# Side-chain changes in a nanobody against an acyl carrier protein

The target was an acyl carrier protein from Rhodobacterales.

Target sequence: MPNDLIHHALTSEIAARRPDIDAAALRDPAATLNDLGIDSLMVVDLIMEFAERYGADLETVLDGVEPPQSLADFTALLSTFQQKAA

Starting nanobody (VHH), numbered sequentially along the chain: QVQLVESGGGSVQAGGSLRLSCAASGNTSIIGNMGWFRQGPGKEREGVASISWDSGSTYYTDSVKGRFTISQDNAKNTIYLQMNSLKPEDTAMYFCAGRHFPLRGLRPFSFFAYWGRGTQVTVSS

Predicted starting complex, target first:
């Protein structure tokens, strides 16, 4: 899958912050962040982490973007951080 | 961890005025911006007005400039939307929304994370 590496990196960071979340639930890309108990503050923290990791400018990569609702949405957003990095 | 509660909606005739309020509670220290959005029947949700909590800087969508005013009372963790010269096309569910402090420099209506349940505004001709 084109986003497998990014999905894995994202779920690894979630697991590090929330070891209480079932690892099987994190493998489902359709899982919603709300159902996983991932609040918007954690989403922002992860966005800032991956923006720094990939050298992405937040204003550029978040322009016109709504907060992700699922692991798949989040992975897709983070893939744009990597693609838009200089 | 942040709750937003709107009030002040209702029905008015065209040319009338309404004032909406939105009280924020919970961990309000994480909020950098607040705003008002609206969704009319069969339409996508759109930004109306936003305000920066730290600077008080405001932004308005073009269709409401000169008619609507967003303001804040930080002691009460509350924002307001004064809506004057209301038109039938202003009829919508109005939502209060909040954006996290680290994202406070983004474009005025991008990436709002906290949302109220909405208050209905109906403007009859």
């Amino acid at each position: 899958m084109p986003n497998d590496l990014i999905h894995h990196a994202l779920t690894s960071e979630i697991a590090a912050r929330r070891p209480d979340i079932d690892a099987a639930a994190l493998r489902d890309p359709a899982a919603t962040l709300n159902d996983l108990g991932i609040d918007s503050l954690m989403v922002v923290d992860l966005i800032m982490e991956f923006a720094e990791r990939y050298g992405a400018d937040l204003e550029t990569v978040l322009d016109g973007v709504e907060p992700p609702q699922s692991l798949a949405d989040f992975t897709a957003l983070l893939s744009t951080f990597q693609q838009k990095a200089a | 961890q942040v709750q937003l509660v709107e009030s002040g909606g209702g029905s008015v005739q065209a040319g009338g005025s309404l004032r909406l309020s939105c009280a924020a509670s919970g961990n309000t220290s994480i909020i950098g911006n607040m705003g008002w959005f609206r969704q009319g029947p069969g339409k996508e949700r759109e930004g109306v007005a936003s305000i920066s909590w730290d600077s008080g800087s405001t932004y308005y969508t073009d269709s409401v400039k000169g008619r609507f005013t967003i303001s804040q009372d930080n002691a009460k963790n509350t924002i307001y939307l004064q809506m004057n010269s209301l038109k039938p096309e202003d009829t919508a569910m109005y939502f209060c929304a909040g954006r996290h402090f680290p994202l406070r420099g983004l474009r005025p209506f991008s990436f709002f994370a906290y949302w109220g349940r909405g208050t209905q505004v109906t403007v009859s001709s």

The binding outcomes below were computed from structures that were themselves predicted; nothing was measured.

## p.Ala113Leu + p.Tyr114Asp

The variant p.Ala113Leu + p.Tyr114Asp gave a large predicted gain over the starting nanobody. Both positions lay in the binder's third complementarity-determining region (CDR3). Ala113 had only grazed target Ser40, whereas leucine rested against Ser40, Val43 and Pro67. Asp114 donated no new contact but, like the tyrosine, formed a hydrogen bond with target Ser40. Binder Leu103 lost its contact with target Leu62.

Better filling of a nonpolar patch by leucine was a plausible explanation, although neither change was tried alone. The pair was carried forward as the working design.

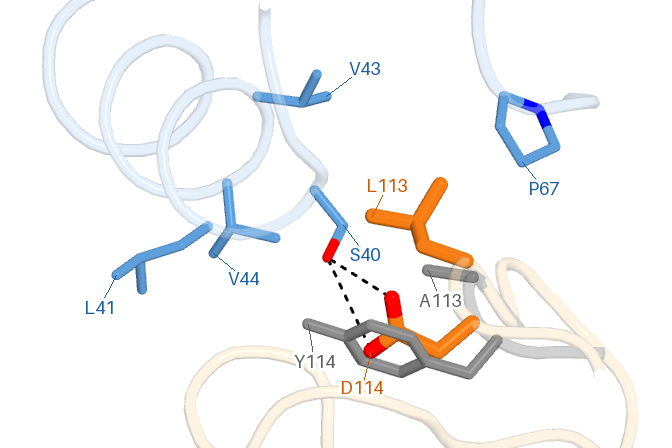
The p.Ala113Leu + p.Tyr114Asp site, with old side chains in gray, new ones in orange, and target Ser40, Leu41, Val43, Val44 and Pro67 in blue. In every panel, a dashed line is a polar contact in that particular model; only those that persist from model to model count as bonds in the text.

## p.Asn27Pro + p.Leu113Ser

A large predicted loss followed p.Asn27Pro + p.Leu113Ser. In the binder's CDR1, proline gave up the faint contact Asn27 had made with target Leu41. Small, polar Ser113 no longer reached target Val43 and only skimmed Ser40 and Pro67, though binder Leu103 regained target Leu62. Losing the leucine's nonpolar surface probably hurt, but proline could also have constrained CDR1. Neither change was kept.

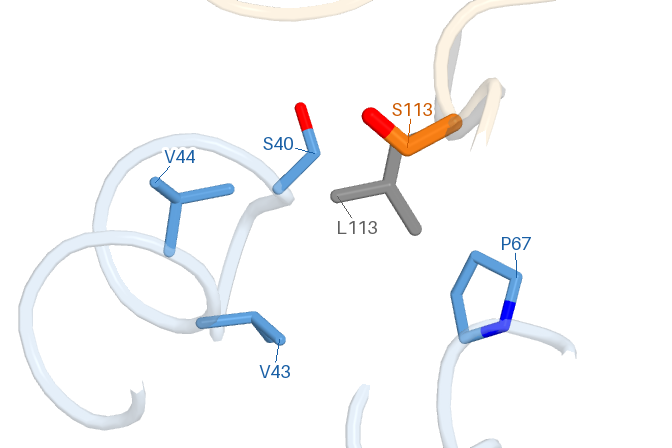
The p.Leu113Ser change beside target Ser40, Val43, Val44 and Pro67.

## p.Ile30Leu + p.Phe111Trp

Combining p.Ile30Leu + p.Phe111Trp produced a large predicted loss. Ile30 in the binder's CDR1 had been marginal, brushing target Leu41, while Phe111 in CDR3 had nestled among target Ile47, Leu62, Val65, Glu66 and Pro67. The variant could not be placed reliably on the target, so its contacts were unknown. Tryptophan may have been too large for the phenylalanine's site, and the working design stayed as it was.

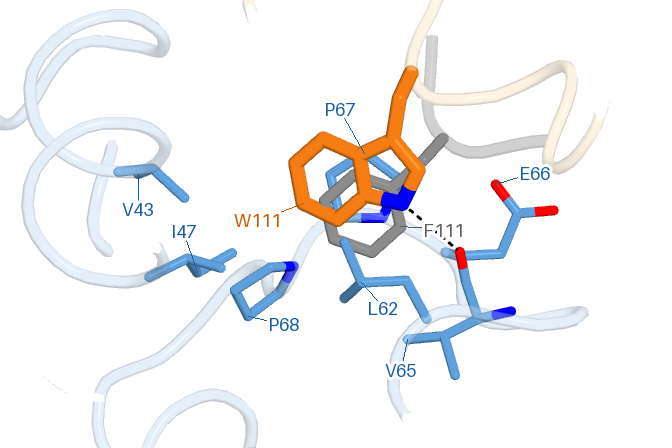
The p.Phe111Trp change among target residues including Ile47, Leu62, Val65, Glu66 and Pro67.

## p.Phe101Leu

With p.Phe101Leu, predicted binding was essentially unchanged. Neither side chain at this CDR3 position made lasting contact with the target, which probably explained the tolerance. Binder Phe111 picked up a contact with target Pro68, without evident benefit. The working design retained Phe101.

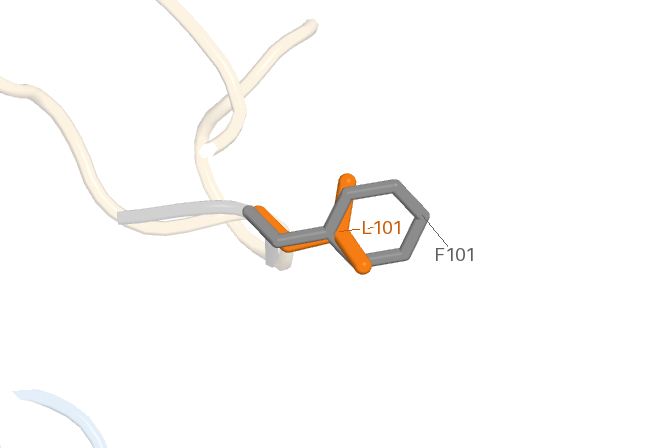
The p.Phe101Leu change, with no target residue near enough to be drawn.

## p.Phe112Leu

The single change p.Phe112Leu caused a large predicted loss and was dropped. Phe112 in CDR3 had made only glancing contact with target Pro67, yet the leucine variant yielded no dependable model of the complex. So slight a contact did not explain the result. The aromatic ring may instead have supported the loop that presented binder Phe111 and Leu113.

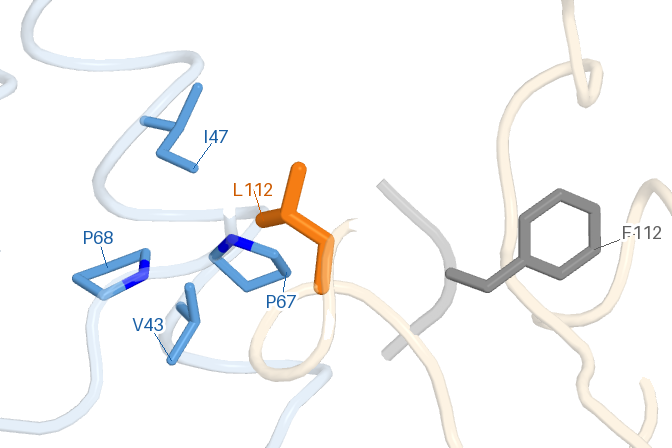
The p.Phe112Leu variant laid onto the earlier design's pose, near target Val43, Ile47, Pro67 and Pro68.

## p.Phe111Ile + p.Leu113Asn

For p.Phe111Ile + p.Leu113Asn, the predicted loss was large. The original binder residues had together covered a mostly nonpolar surface that included target Val43, Ile47, Leu62 and Pro67. Isoleucine removed the broad ring, asparagine introduced a polar amide, and the binding mode became uncertain. Either change could have been responsible, and both were discarded.

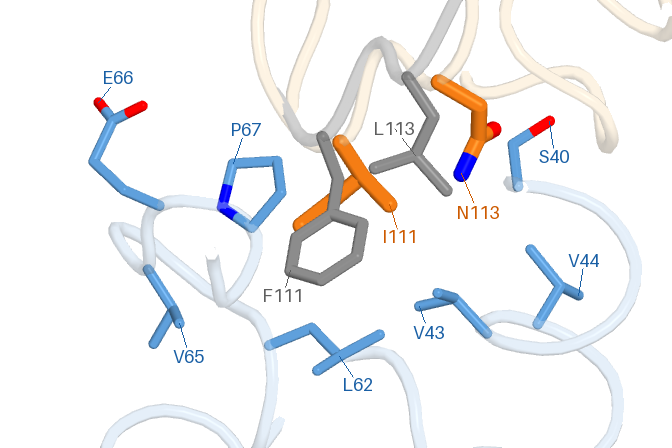
The p.Phe111Ile + p.Leu113Asn variant superimposed on the earlier design's pose, with target residues including Ser40, Val43, Leu62 and Pro67.

## p.Arg107Phe + p.Ser110Gly

The CDR3 pair p.Arg107Phe + p.Ser110Gly led to a large predicted loss. Binder Arg107 had formed a salt bridge with target Asp63, which an uncharged phenylalanine could not reproduce. Binder Ser110 had made no persistent target contact, but glycine there might have loosened the loop. The variant had no trustworthy placement to help distinguish these explanations, and it was set aside.

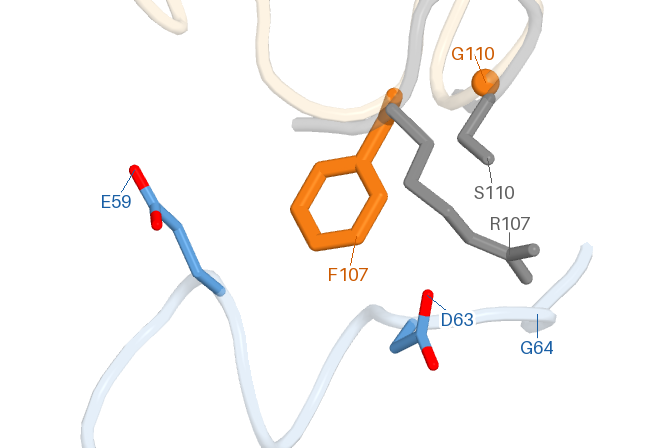
The p.Arg107Phe + p.Ser110Gly variant overlaid on the earlier design's pose, beside target Glu59, Asp63 and Gly64.

## p.Ile30Asp + p.Gly105Met

A predicted gain came from p.Ile30Asp + p.Gly105Met. In CDR1, Asp30 settled against target Leu41, which isoleucine had only brushed. In CDR3, Met105 lay against target Glu59, which glycine had scarcely reached. Methionine's flexible chain could have suited the carbon portion of the glutamate side chain, but the contributions of the two changes were not separated. Both entered the working design.

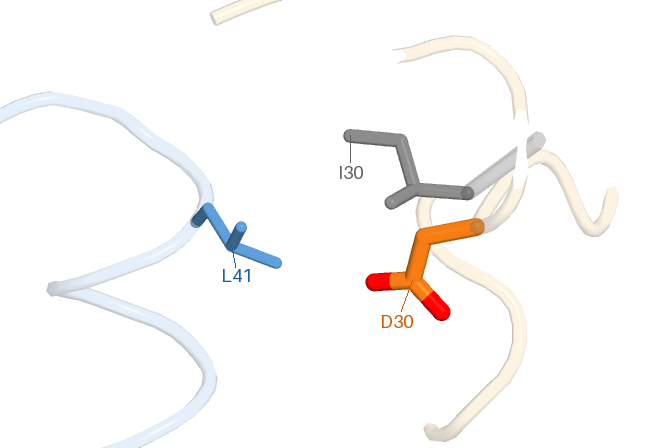
The p.Ile30Asp change next to target Leu41.

## p.Phe112Leu with Asp30 and Met105 in place

On the updated working design, p.Phe112Leu again brought a large predicted loss. As before, the phenylalanine had only lightly met target Pro67, and the complex could not be modelled with confidence once leucine replaced it. The repeat was consistent with a structural role for the ring that the changes at binder positions 30 and 105 did not offset. Phe112 stayed.

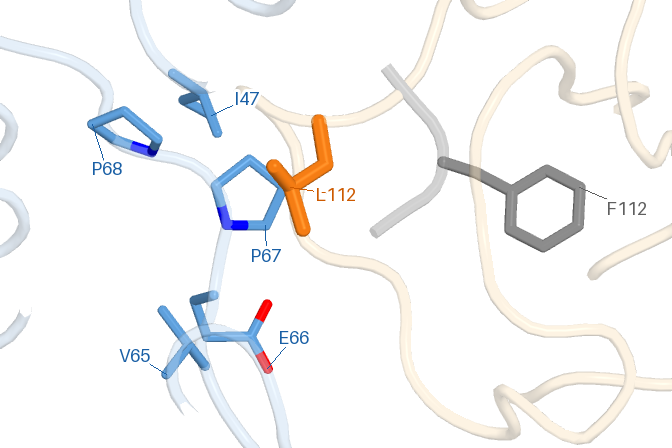
The p.Phe112Leu variant placed on the earlier design's pose, with target Ile47, Val65, Glu66, Pro67 and Pro68.

## p.Leu113Trp

Introducing p.Leu113Trp resulted in a large predicted loss. Tryptophan kept the leucine's contacts with target Ser40, Val43 and Pro67 and extended to Pro68. Binder Leu103 and Leu106 also gained contacts with target Leu62 and Leu58, respectively. However, binder Asp114 lost its hydrogen bond to target Ser40. The bulky ring may have shifted the loop, trading a well-placed polar interaction for less useful packing. Leucine was retained.

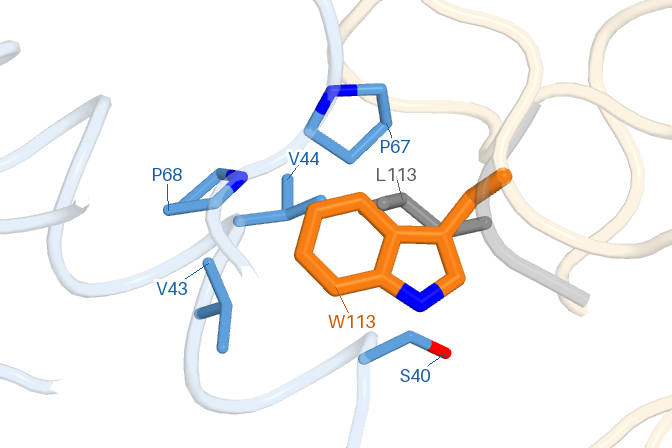
The p.Leu113Trp change against target Ser40, Val43, Val44, Pro67 and Pro68.

## p.Asp30Glu + p.Phe111Tyr

The variant p.Asp30Glu + p.Phe111Tyr showed a large predicted loss and was not adopted. Glu30 kept only a tenuous version of the aspartate's contact with target Leu41. Tyr111 still met target Leu62, Glu66 and Pro67 but no longer engaged Ile47 or Val65. Burying an unpaired hydroxyl is costly, so tyrosine may have fitted this nonpolar site poorly, although the CDR1 change could have contributed.

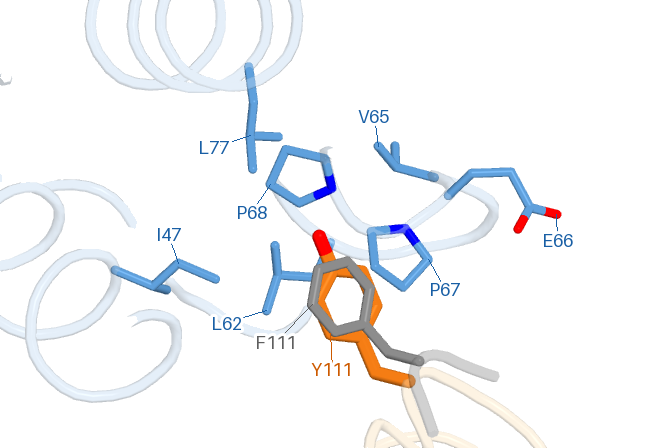
The p.Phe111Tyr change surrounded by target Ile47, Leu62, Val65, Glu66, Pro67, Pro68 and Leu77.

## p.Asn27Arg + p.His100Leu

Together, p.Asn27Arg + p.His100Leu gave a large predicted loss. His100 in CDR3 had hydrogen-bonded to target Ser40 while lying against Ser40, Leu41 and Val44, whereas binder Asn27 had been peripheral. No reliable arrangement emerged for the variant. A leucine side chain cannot form that hydrogen bond, which made position 100 the likelier cause without excluding the arginine. The working design was left unchanged.

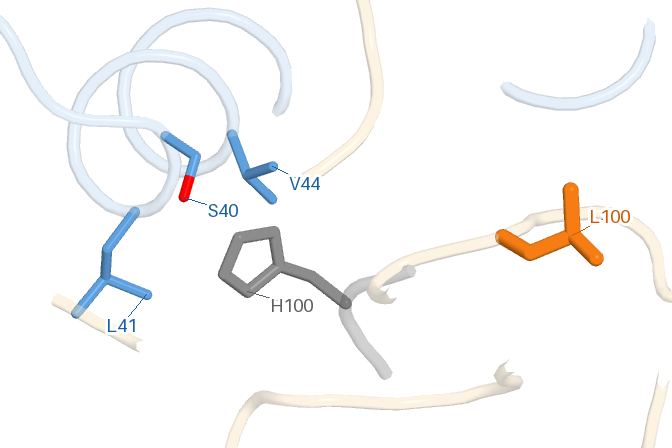
The p.His100Leu change laid onto the earlier design's pose, by target Ser40, Leu41 and Val44.

## p.Leu106Tyr

On its own, p.Leu106Tyr produced a large predicted loss. Leu106 in CDR3 had sat against Glu59 and Leu62 on a target helix, and the tyrosine variant's position on the target was too uncertain to assign contacts. The site appeared to suit a compact aliphatic side chain better than a longer ring with a polar tip. Leu106 remained.

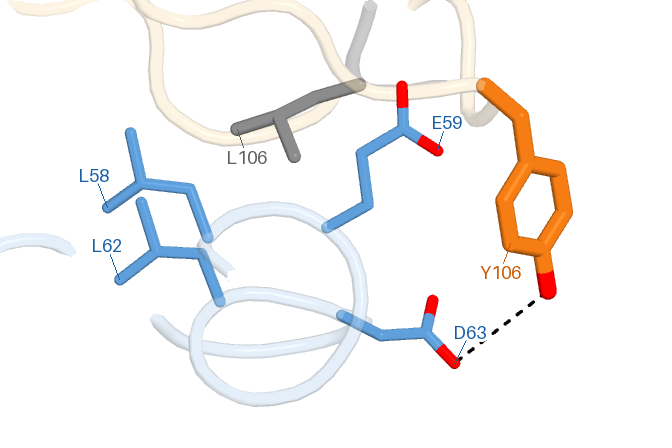
The p.Leu106Tyr change near target Leu58, Glu59, Leu62 and Asp63.

## p.Arg107Gln + p.Leu113Phe

A large predicted loss accompanied p.Arg107Gln + p.Leu113Phe. Neutral Gln107 made only a passing contact with target Asp63 in place of the arginine's salt bridge. Phe113 met the same target residues as leucine: Ser40, Val43 and Pro67. The missing charge pair was the clearest difference, but the earlier tryptophan result suggested that aromatic bulk at position 113 could also be costly. Neither change went forward.

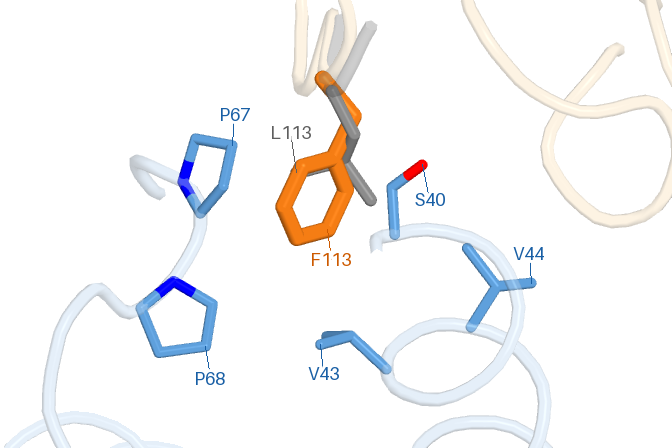
The p.Leu113Phe change with target Ser40, Val43, Val44, Pro67 and Pro68.

## p.Leu113Phe + p.Asp114Glu

The outcome of p.Leu113Phe + p.Asp114Glu was a large predicted loss. Phe113 added target Val44 to the leucine's contacts, and Glu114 preserved the hydrogen bond to target Ser40, so the contacts offered no explanation. Two larger neighbouring side chains may have fitted with more strain. The working design kept Leu113 and Asp114.

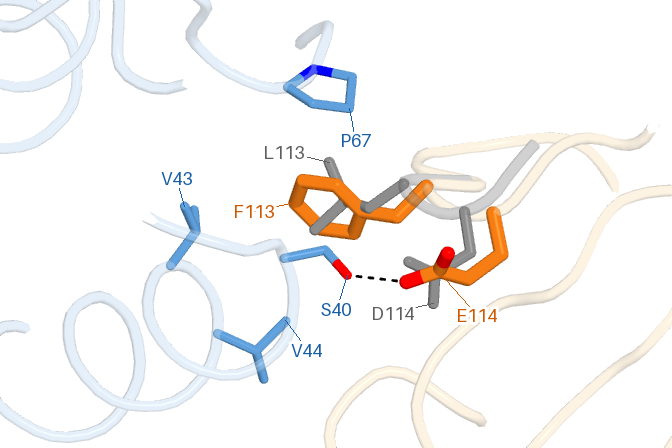
The p.Leu113Phe + p.Asp114Glu changes beside target Ser40, Val43, Val44 and Pro67.

## p.Asp114Ser

The change p.Asp114Ser led to a large predicted loss and was rejected. Aspartate had hydrogen-bonded to target Ser40, and with serine the complex had no well-defined arrangement. Serine can also form hydrogen bonds, but it is shorter and uncharged. Because this change came alone, it suggested that aspartate's reach or charge mattered beyond simple polarity.

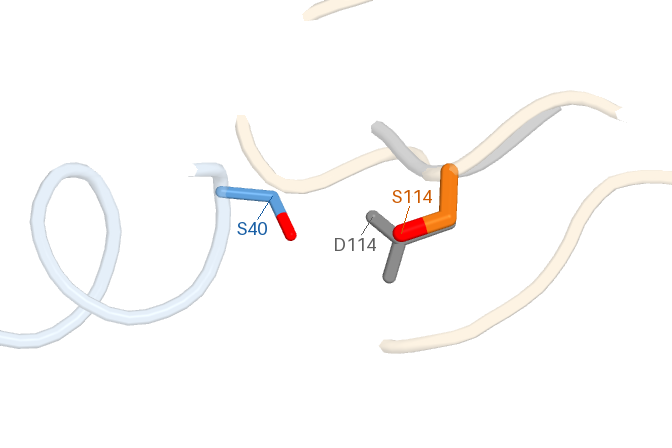
The p.Asp114Ser variant superimposed on the earlier design's pose, next to target Ser40.

## p.Asn27Phe

With p.Asn27Phe came a predicted gain. Asn27 in CDR1 had grazed target Leu41, while phenylalanine made no consistent target contact, and binder Asp30 ceased to rest against Leu41. The contacts therefore did not account for the gain; an effect on the shape of CDR1 was one possibility. Phe27 joined the working design.

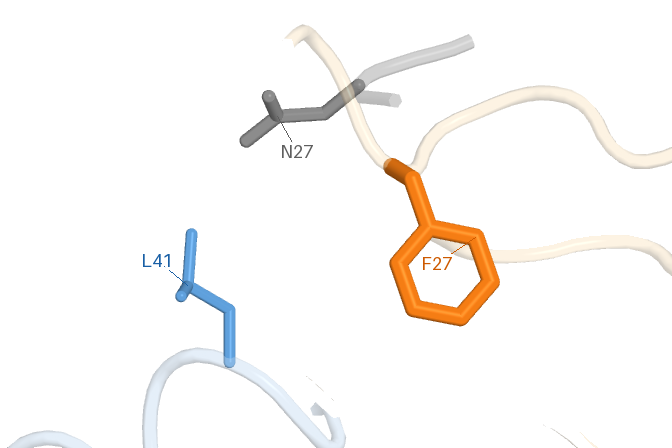
The p.Asn27Phe change shown with target Leu41.

## p.Met105Arg + p.Asp114Tyr

Pairing p.Met105Arg + p.Asp114Tyr caused a large predicted loss. Despite its complementary charge, Arg105 hardly reached target Glu59, where methionine had lain closely. Tyr114 restored the starting residue but here made no hydrogen bond to target Ser40. Binder Phe111 also lost target Glu66, and binder Leu113 lost target Val43, suggesting a wider displacement of CDR3 that could not be assigned to either change. Both were dropped.

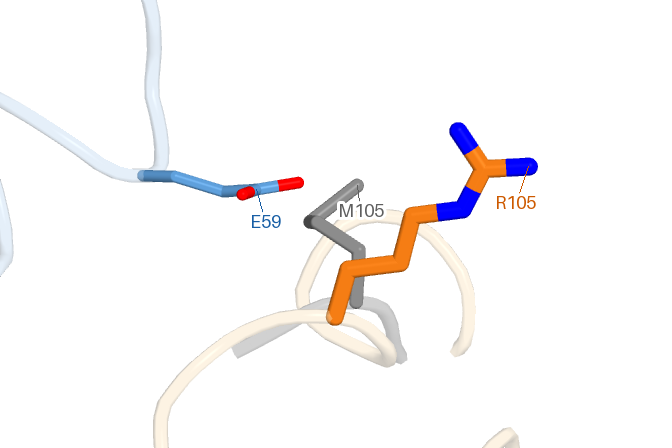
The p.Met105Arg change near target Glu59.

## p.His100Phe + p.Leu106His

For p.His100Phe + p.Leu106His, the result was a large predicted loss. Phe100 lacked the histidine's hydrogen bond to target Ser40 and only skimmed Leu41 and Val44. His106 formed a hydrogen bond to target Glu59 but gave up the leucine's packing against Glu59 and Leu62. Binder Leu103, Met105 and Leu113 also lost contact with target Val44, Glu59 and Val43, respectively. The new polar bond apparently could not make up for this loosening, and the variant was not kept.

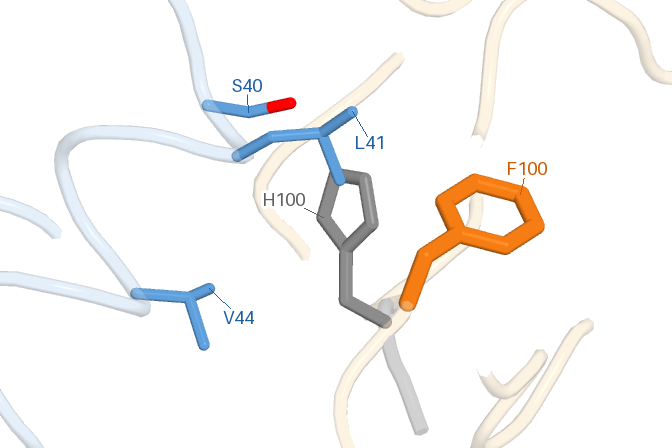
The p.His100Phe change beside target Ser40, Leu41 and Val44.

## The resulting design

The best design overall carried p.Asn27Phe + p.Ile30Asp + p.Gly105Met + p.Ala113Leu + p.Tyr114Asp. It showed a large predicted gain over the starting nanobody, and its interface was modelled with confidence.

Final sequence: QVQLVESGGGSVQAGGSLRLSCAASGFTSDIGNMGWFRQGPGKEREGVASISWDSGSTYYTDSVKGRFTISQDNAKNTIYLQMNSLKPEDTAMYFCAGRHFPLRMLRPFSFFLDWGRGTQVTVSS

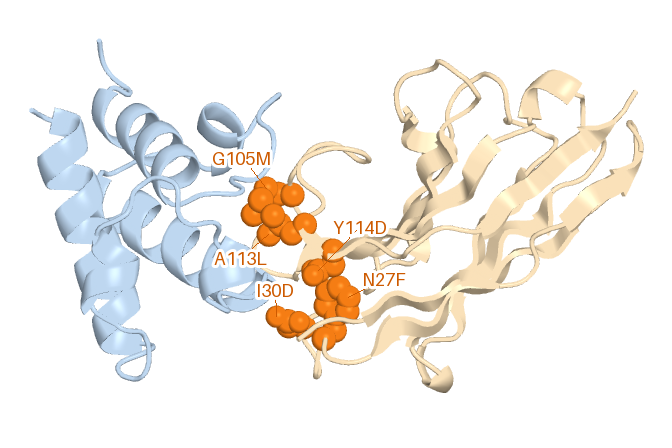
The whole final complex, with the target in pale blue, the binder in pale orange and the side chains that differ from the start as orange spheres.

## What the predictions favored

CDR3 carried the modelled interface, and the predictions favored nonpolar side chains of closely matched size. Binder Phe111 covered target Ile47, Leu62 and the Val65 to Pro67 loop, and binder Leu113 met target Ser40, Val43 and Pro67. Binder Leu106 lay against target Glu59 and Leu62, with binder Met105 also on Glu59. Binder Pro102 and Leu103, which were never varied, covered target Val44, with the proline extending to Met48.

The favored designs also kept specific polar partners: binder His100 and Asp114 hydrogen-bonded to target Ser40, and positively charged binder Arg107 paired with target Asp63. Of these, only Asp114 was changed in isolation. Phenylalanine was preferred at binder positions 112 and 27 despite little or no target contact, while position 101 tolerated leucine.

The clearest substitutions to avoid in the binder were tryptophan at 113, tyrosine at 106, leucine at 112 and serine at 114. Paired changes also argued, less directly, against replacing Phe111, His100 or Arg107, and against phenylalanine or a small polar residue at 113. Added contacts alone did not ensure a predicted gain: the predictions favored a close nonpolar fit that left the bonds to target Ser40 and Asp63 intact.